Designing a minibinder against FAM136A

The target is the protein FAM136A from Protostomia: MADEAGARVQKAVESMIQDLDKSCLRRMQGDMHKCAARCCDDMTTTMEGVHRCIESCSEHLNRAQNQIQGELGNFHDRIQRCVMQCQDTVRDQVLPNTTDAEAAKYKTQFDTCVVKCADTHIELVPQLLKRMKEMLKKV

The starting binder has 85 residues: MSAEELQEKFIKEVKEVRESKDPDESPEEKIERVEKLKEEFIKELEKLPKDGENTSKQLLKIAAAISVESLIALSPLAKEAIFSN

Modelled complex:
């Protein structure tokens, strides 16, 4: 159950990144290359000047990557907190004399809760994608 | 190290934590070790040159590593921890 839920989250996030590539990041990469070509057209600067100009052309793409990495980290931190909440909720029900049958029931309850964590957060991906597209317009 | 090599190292290290049979190490301690490995992996990725090459591919690797190891490693360890104390 948890392995399958993890795979669904991974697929959803990977699909989101592929959408961001087609909608934003590929354009930013193209802009970076066009910027670098313009740097090379300047015959009044030194070789070191051209190098520095080219390095500066990646600034927008670097900021975009940093923002997306931060959002991915935050998204996964939220899922981790959800899983730990599942643990706390189940642990609150456990008594000192828990039988093996009861422990198996609690483990199933925990697994069901984790699947819900995954599915709930997958449902947030369209909003997260929309938010990131808006943020990337300003980098 | 490349982003691919860092990812392979991270996955291998997390697998070693999951499969560890150290009787003195609790599930909670294993969870802490996995979290530290994730933090180290992200720090090492951030040190790599950001020359605009294939940003989307690197983000896919980060997403895969975090998603897989956060849920696949954390879930069974957190489940074991329910009864460990």
């Amino acid at each position: 159950m948890a392995d399958e839920a993890g795979a669904r989250v991974q697929k959803a996030v990977e699909s989101m990144i592929q959408d961001l590539d087609k909608s934003c990041l590929r354009r930013m990469q193209g802009d970076m290359h066009k910027c670098a070509a313009r740097c090379c057209d300047d015959m009044t600067t030194t070789m070191e000047g051209v190098h520095r100009c080219i390095e500066s052309c990646s600034e927008h793409l670097n900021r975009a990557q940093n923002q997306i990495q931060g959002e991915l980290g935050n998204f996964h931190d939220r899922i981790q907190r959800c899983v730990m909440q599942c643990q706390d909720t189940v642990r609150d029900q456990v008594l000192p004399n828990t039988t093996d049958a009861e422990a198996a029931k609690y483990k199933t309850q925990f697994d069901t809760c984790v699947v819900k964590c995954a599915d709930t957060h997958i449902e947030l991906v369209p909003q997260l994608l929309k938010r990131m597209k808006e943020m990337l317009k300003k980098v | 190290m490349s982003a691919e090599e860092l990812q392979e190292k991270f996955i291998k290290e997390v697998k070693e934590v999951r499969e560890s049979k150290d009787p003195d190490e609790s599930p909670e301690e294993k969870i802490e070790r996995v979290e530290k490995l994730k933090e180290e992996f992200i720090k090492e990725l951030e040190k790599l040159p950001k020359d605009g090459e294939n940003t989307s591919k690197q983000l896919l690797k980060i997403a895969a590593a975090i998603s897989v190891e956060s849920l696949i490693a954390l879930s069974p360890l957190a489940k074991e921890a329910i009864f460990s104390n």

All structures and binding outcomes here are computed predictions, and none has been checked by experiment.

The first mutant gives the binder isoleucine in place of Lys38, asparagine in place of Leu60 and threonine in place of Ala78. Lys38 has no lasting contact, Leu60 lies against target Glu14 and Ile17, and Ala78 meets target Phe110 and hydrogen-bonds through its backbone to Gln87. Should this count as a downgrade from the starting design? Yes, it is a predicted downgrade. Ile38 reaches target His76 and Thr78 rests on Gln87 and Phe110, but Asn60 retains only Ile17. A polar amide probably suits that isoleucine poorly, though any of the mutations could contribute.

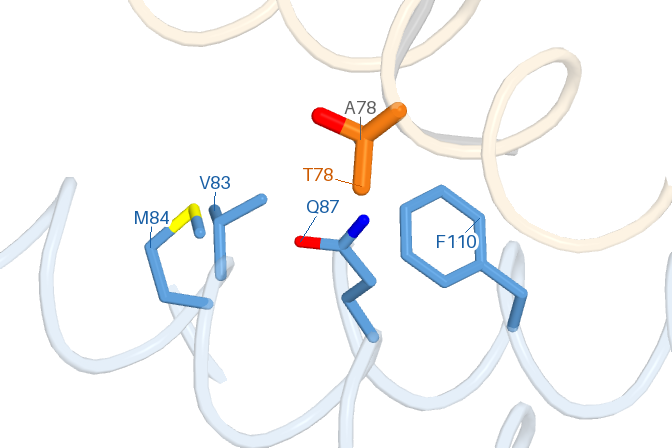
Threonine in place of Ala78 near target Val83, Met84, Gln87 and Phe110, with the old side chain gray, the new one orange and target residues blue. Dashes in these pictures mark polar contacts in a single prediction; the discussion ignores those that don't recur across predictions.

Could arginine in place of Ala63, valine in place of Ala64 and histidine in place of Leu71 tighten the binder's hold? Ala63 sits against target Val13, Ala64 grazes Gln10 and Glu14, and Leu71 covers Gly6, Val9 and Ile79. No, the predicted hold is far looser, and no reliable complex emerges. Arginine may crowd the space beside target Val13, and histidine may be too polar for the leucine's patch.

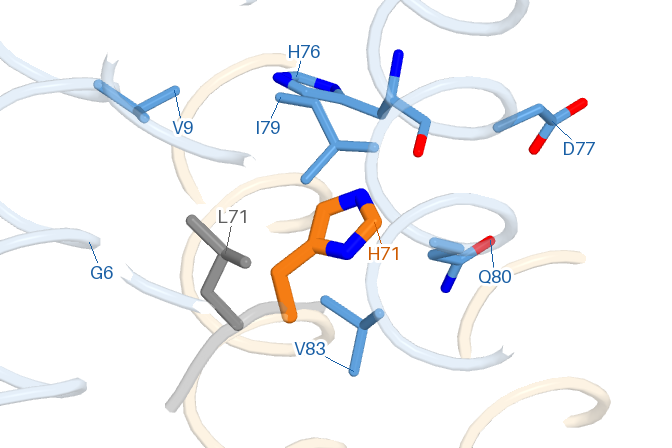
Histidine in place of Leu71, overlaid on the earlier pose near target Gly6, Val9 and Ile79.

Binder Glu35 brushes target Gln80, while Ser70 has no regular partner. What is the verdict on aspartate in place of Glu35 and valine in place of Ser70? Predicted binding hardly changes. Asp35 makes no lasting contact. Val70 meets target Ile79, but binder Leu71 leaves Ile79 and Val9, so one nonpolar contact may simply replace others.

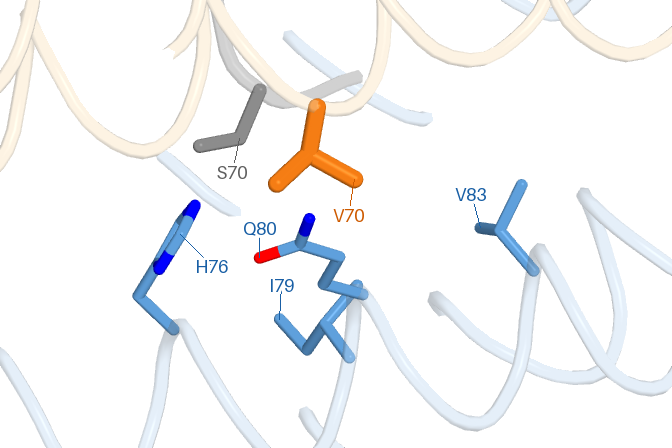
Valine in place of Ser70, with target His76, Ile79, Gln80 and Val83.

Now take isoleucine in place of Glu46, methionine in place of Ala78 and leucine in place of Phe83. Glu46 skims target Gln69, Ala78 meets Gln87 and Phe110, and Phe83 nestles among Val94, Ala103, Tyr106 and Lys107. Is this mutant tighter or looser than the best design so far? Neither, as its predicted affinity is similar. Ile46 rests on target Gln69 and Met78 adds Val83 and Met84, while Leu83 keeps only Val94 and Ala103. The gains and losses may cancel.

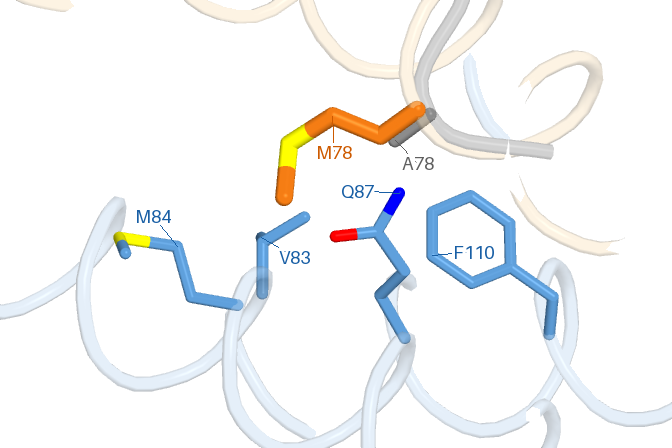
Methionine in place of Ala78, with target Val83, Met84, Gln87 and Phe110.

Is it a gain or a loss to put tyrosine in place of Lys38, tryptophan in place of Leu59 and proline in place of Ile82? Lys38 is unengaged, Leu59 contacts target Ile17 and Ile68, and Ile82 contacts Val90 and Phe110. It appears to be a large loss in predicted binding, with no dependable pose. Tryptophan may be too bulky here, and proline, lacking a backbone NH, may disturb the binder's third helix.

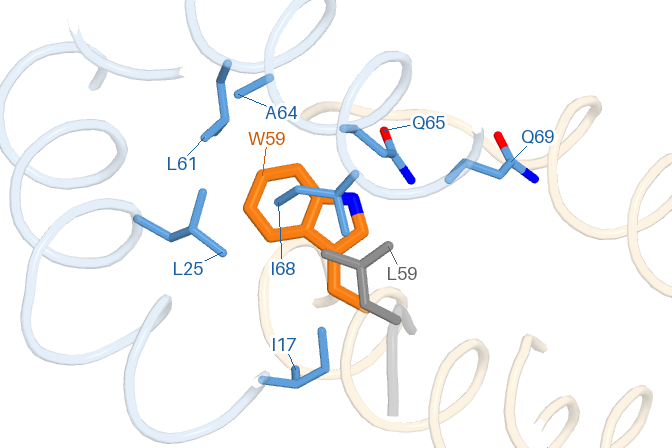
Tryptophan in place of Leu59, with target Ile17, Leu25, Gln65 and Ile68.

Binder Glu46 only skims target Gln69, whereas Leu74 leans on Gln80 and Val83. Are arginine in place of Glu46 and tyrosine in place of Leu74 a downgrade? No, they are essentially a lateral move in the prediction. Arg46 stays peripheral and Tyr74 adds target Met84, while binder Thr55 loses its hydrogen bond to target Gln65. Position 74 seems to have room for a ring.

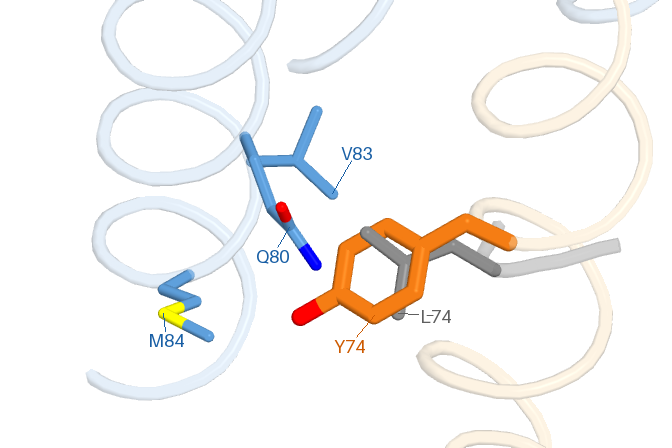
Tyrosine in place of Leu74, with target Gln80, Val83 and Met84.

Could proline in place of Thr55 and alanine in place of Ser67 give a tighter hold? Thr55 touches target Leu61 and hydrogen-bonds to Gln65, and Ser67 rests on Gln10. No, the modelled hold stays similar. Pro55 gives up the hydrogen bond but adds target Leu25, and Ala67 just grazes His76. Proline is probably tolerated because position 55 lies in a loop.

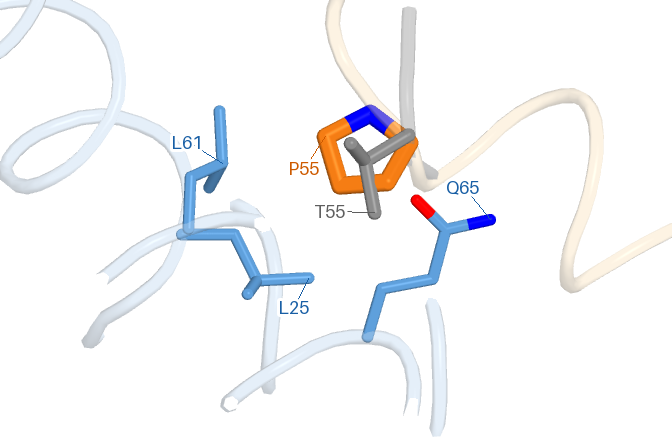
Proline in place of Thr55, with target Leu25, Leu61 and Gln65.

Binder Ser56 hydrogen-bonds to target Asp21, Ser75 lightly touches Ala2, Phe110 and Val114, and Ile82 sits on Val90 and Phe110. What is the verdict on aspartate in place of Ser56, tyrosine in place of Ser75 and glutamate in place of Ile82? It is strongly unfavorable: predicted binding is much weaker, and the placement is uncertain. Asp56 would face a like charge, and Glu82 would bring a charge onto a greasy surface. Either could be costly.

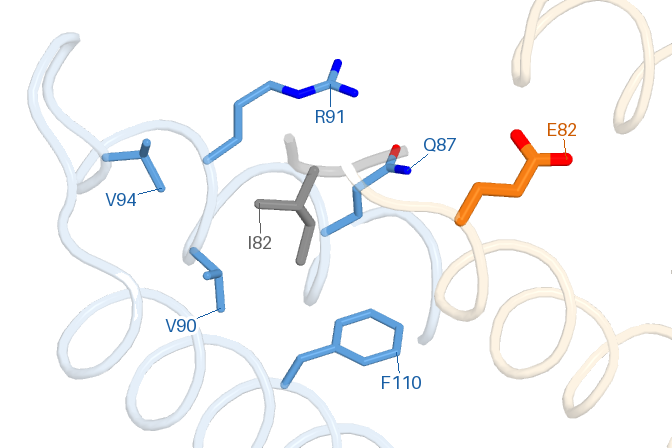
Glutamate in place of Ile82, overlaid on the earlier pose near target Val90, Arg91 and Phe110.

Is a mutant with alanine in place of Lys38, glutamine in place of Asn54 and valine in place of Leu71 tighter or looser? Lys38 is free, Asn54 brushes target Gln29, and Leu71 covers Gly6, Val9 and Ile79. Neither, with computed affinity about level. Ala38 and Gln54 find no regular partners, and Val71 settles on target Ala5 and Gly6. A smaller nonpolar residue seems adequate there.

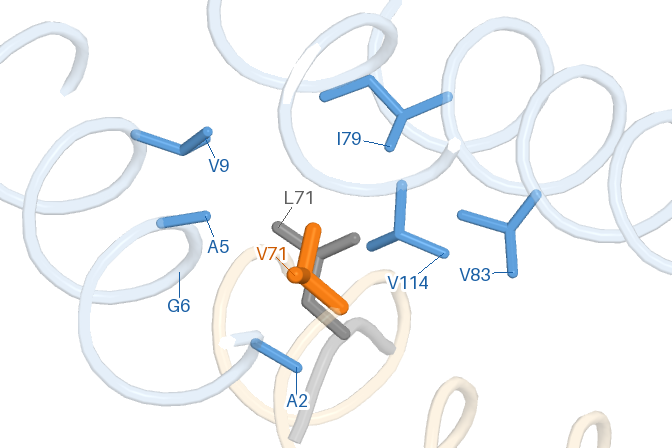
Valine in place of Leu71, with target Ala5, Gly6, Val9 and Ile79.

Binder Ser67 meets target Gln10, while Ile82 and Phe83 together cover Val90, Val94, Ala103, Tyr106, Lys107 and Phe110. Do threonine in place of Ser67, aspartate in place of Ile82 and alanine in place of Phe83 bring a gain or a loss? The prediction points to a heavy loss, without a credible complex. Removing both large hydrophobic side chains probably undoes this end of the interface.

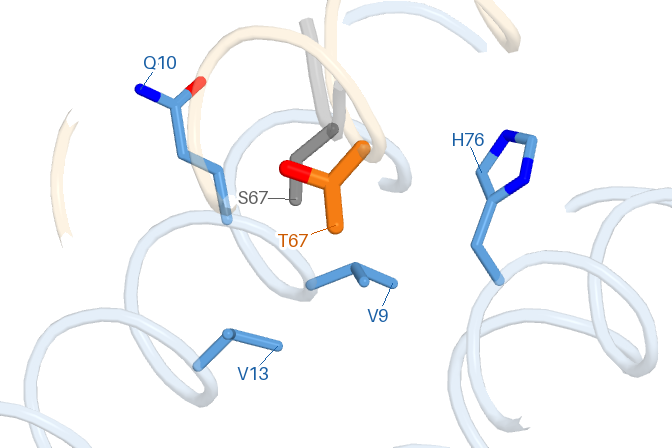
Threonine in place of Ser67, with target Val9, Gln10, Val13 and His76.

Should leucine in place of Ile62, proline in place of Ser67 and lysine in place of Ile82 be considered a downgrade? The old residues contact target Gln69, Gln10, and Val90 with Phe110, respectively. Yes, a severe downgrade is predicted, and the binder finds no convincing position. Proline could kink the third helix midway, and a positive charge at 82 may suit the nonpolar patch no better than a negative one.

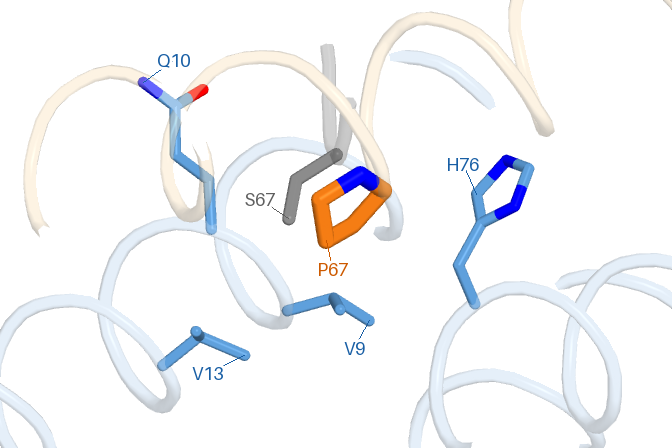
Proline in place of Ser67, with target Val9, Gln10, Val13 and His76.

Binder Leu59 lies on target Ile17 and Ile68, Ala78 by Gln87 and Phe110, and Phe83 between Val94, Ala103, Tyr106 and Lys107. Could tryptophan in place of Leu59, serine in place of Ala78 and histidine in place of Phe83 tighten the hold? No, the expected hold is much looser, with no trustworthy pose. Both Trp59 mutants fare badly, which suggests crowding, but this one also makes two nonpolar contacts more polar.

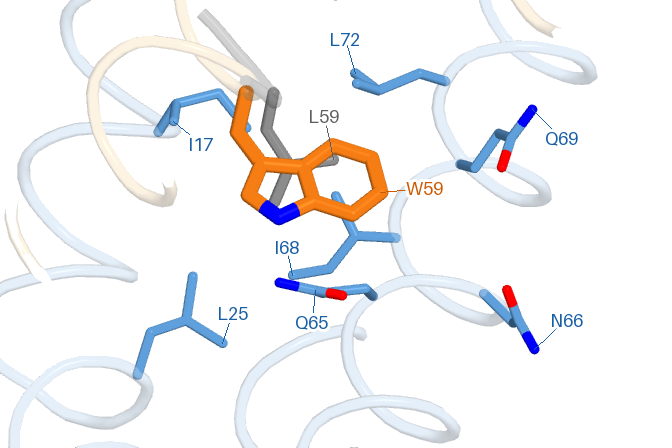
Tryptophan in place of Leu59, with target Ile17, Gln65, Ile68 and Leu72.

What is the verdict on serine in place of Glu28 and lysine in place of Glu32? Glu28 forms a salt bridge with target Arg91, and Glu32 has no lasting contact. The prediction is indifferent, showing no real change. Neither new residue engages the target, so the lost bridge seems to be worth little, perhaps because water competes for both charges.

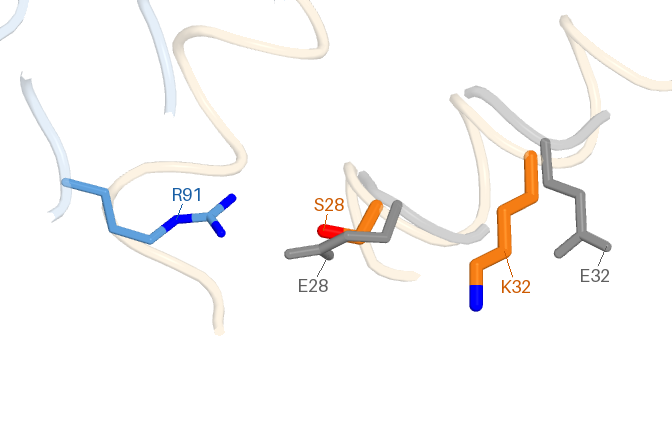
Serine in place of Glu28 and lysine in place of Glu32, with target Arg91.

Binder Lys50 grazes target Ser58, Asn62 and Asn66, Asp51 grazes Met32, and Ile72 grazes Asp3. Do asparagine in place of Lys50, leucine in place of Asp51 and histidine in place of Ile72 make a tighter or a looser binder? It is predicted to be far looser, and its position cannot be settled. Such faint original contacts do not explain the result.

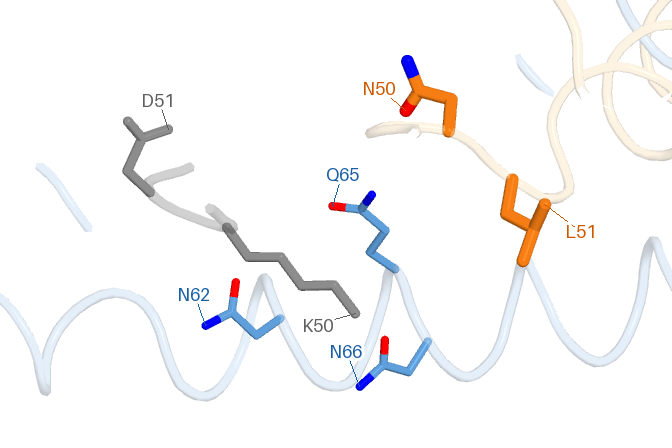
Asparagine in place of Lys50 and leucine in place of Asp51, overlaid on the earlier pose near target Asn62, Gln65 and Asn66.

Are lysine in place of Ile72 and glycine in place of Ala81 a gain or a loss? Ile72 just reaches target Asp3, and the backbone of Ala81 hydrogen-bonds to Arg91. They appear to be a large gain in predicted binding, and this mutant becomes the best design so far. Lys72 rests on target Gly6, Gly81 only brushes Gln87 and Arg91, and the whole binder shifts. Its second helix now brings Ile31 onto target Met84 and Lys38 onto His76, while Thr55 and Ser56 lose their hydrogen bonds to target Gln65 and Asp21. The benefit probably comes from this reseating, and cannot be assigned to either mutation alone.

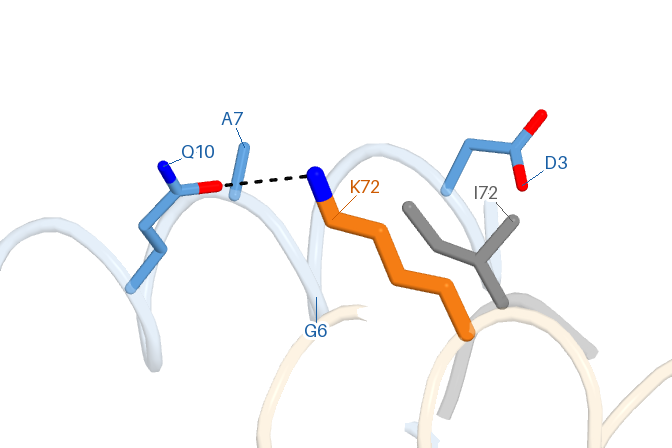
Lysine in place of Ile72, with target Asp3, Gly6, Ala7 and Gln10.

With Lys72 and Gly81 retained, binder Val17 has no regular contact, Lys61 skims target Ile17, and Leu74 meets Gln80 and Val83. Would isoleucine in place of Val17, leucine in place of Lys61 and valine in place of Leu74 be a downgrade? No, they are a predicted upgrade, and all three are carried forward. The binder's Ile17 stays off the interface and Val74 keeps only target Gln80, but Leu61 now lies against target Glu14 and Ile17. Binder Lys50 gains a hydrogen bond to target Gln65, and Leu71 and Ser75 engage target Met1, though some contacts with His76 go. Better nonpolar cover of the target's Ile17 is a plausible reason, but no mutant tests it alone.

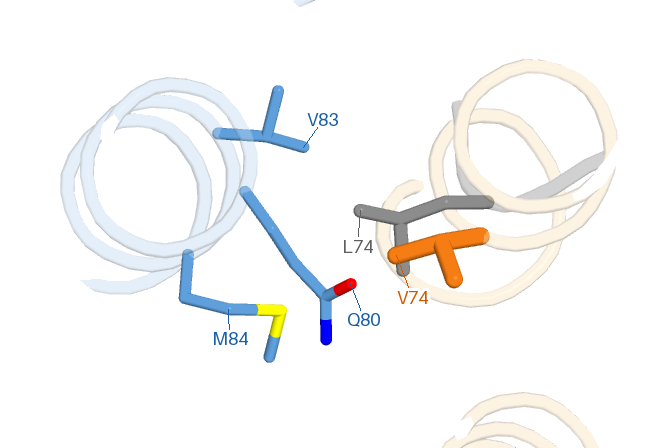
Valine in place of Leu74, with target Gln80, Val83 and Met84.

In this new best design, Lys38 forms a salt bridge with target Asp77, and Leu60 fits among Ile17, Gln65, Ile68 and Gln69. Could arginine in place of Lys38 and asparagine in place of Leu60 give a tighter hold? No, the modelled hold is far looser. Arg38 keeps the bridge and adds a hydrogen bond to target His76, but Asn60 retains only Ile17 and Ile68. A polar group between two isoleucines is the likelier culprit.

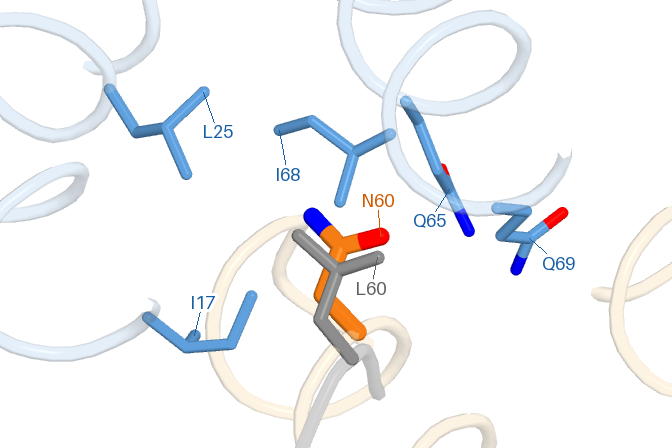
Asparagine in place of Leu60, with target Ile17, Gln65, Ile68 and Gln69.

Binder Lys50 now hydrogen-bonds to target Gln29, Asn62 and Gln65, Leu60 occupies the site between Ile17 and Ile68, and Val68 touches Gly6 and Gln10. What is the verdict on proline in place of Lys50, asparagine in place of Leu60 and isoleucine in place of Val68? It is very unfavorable, with much weaker predicted binding. The pose moves, Pro50 merely brushes target Asn62, Asn60 keeps only target Ile17, and the binder's Ile68 keeps only target Gln10. Asn60 is again suspect, although the loop's lost hydrogen bonds may matter too.

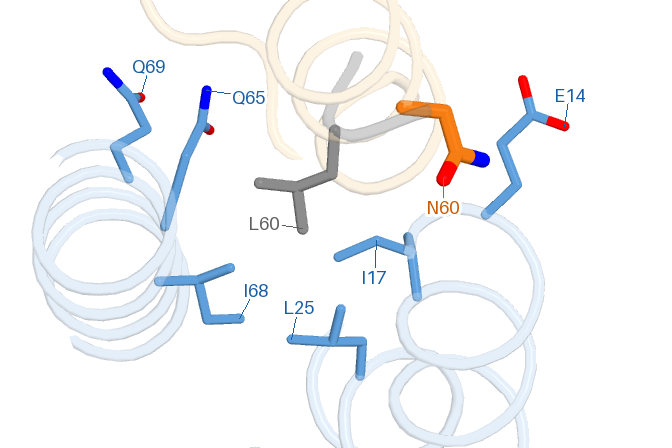
Asparagine in place of Leu60, with target Glu14, Ile17, Gln65 and Ile68.

Do arginine in place of Glu28 and valine in place of Leu60 make the binder tighter or looser? Glu28 bonds to target Gln87 and Arg91, and Leu60 contacts Ile17, Gln65, Ile68 and Gln69. Neither, since predicted affinity roughly matches the best design so far. Arg28 disengages, binder Lys57 gains a salt bridge to target Asp21, and Val60 keeps all of leucine's partners except Gln69. Set beside the asparagine mutants, this suggests that nonpolar character matters more than length at 60.

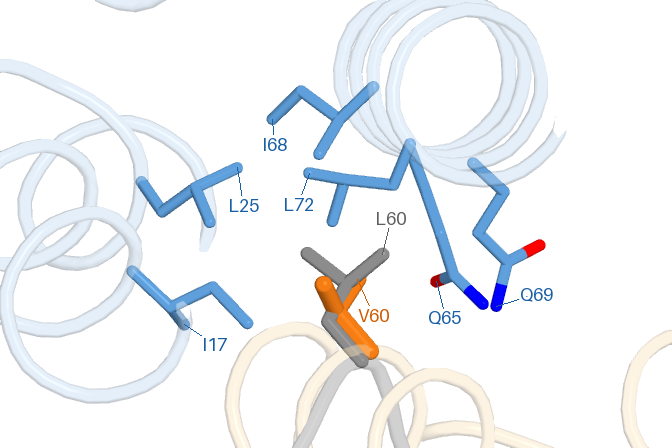
Valine in place of Leu60, with target Ile17, Gln65, Ile68 and Gln69.

The best design overall carries Ile17, Leu61, Lys72, Val74 and Gly81, and is predicted to bind far better than the start, with a confidently modelled interface: MSAEELQEKFIKEVKEIRESKDPDESPEEKIERVEKLKEEFIKELEKLPKDGENTSKQLLLIAAAISVESLKAVSPLAKEGIFSN

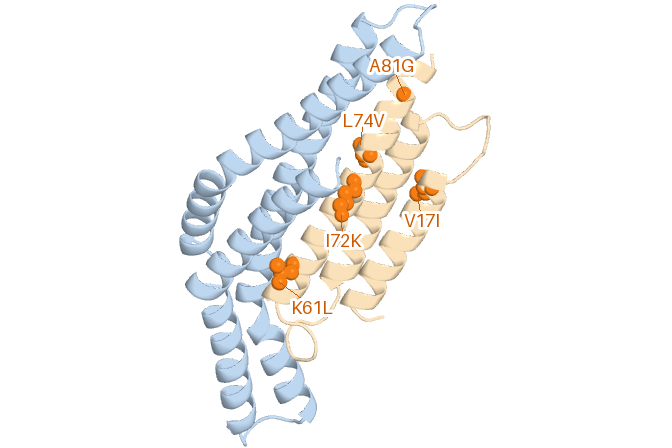
The final complex, with the target pale blue, the binder pale orange and the side chains that differ from the start as orange spheres.

The predictions favor a long binder helix that covers several nonpolar patches, though most mutations come in groups and their individual roles are inferred. Binder positions 60 and 61 do well with aliphatic side chains around target Ile17, and 71 with leucine or valine near the target's N-terminus. Ile82 covers target Val90 and Phe110, and phenylalanine or leucine at 83 meets target Val94 and Ala103. Lys72 and Gly81 are favored as a pair. Around this core, binder Lys50 hydrogen-bonds to target Asn62 and Gln65, and Lys38 and Lys79 pair with target Asp77 and Asp111, whereas the salt bridge from binder Glu28 seems dispensable. The predictions argue against asparagine at 60, charges at 82, tryptophan at 59 in the starting pose, and proline within the long helix.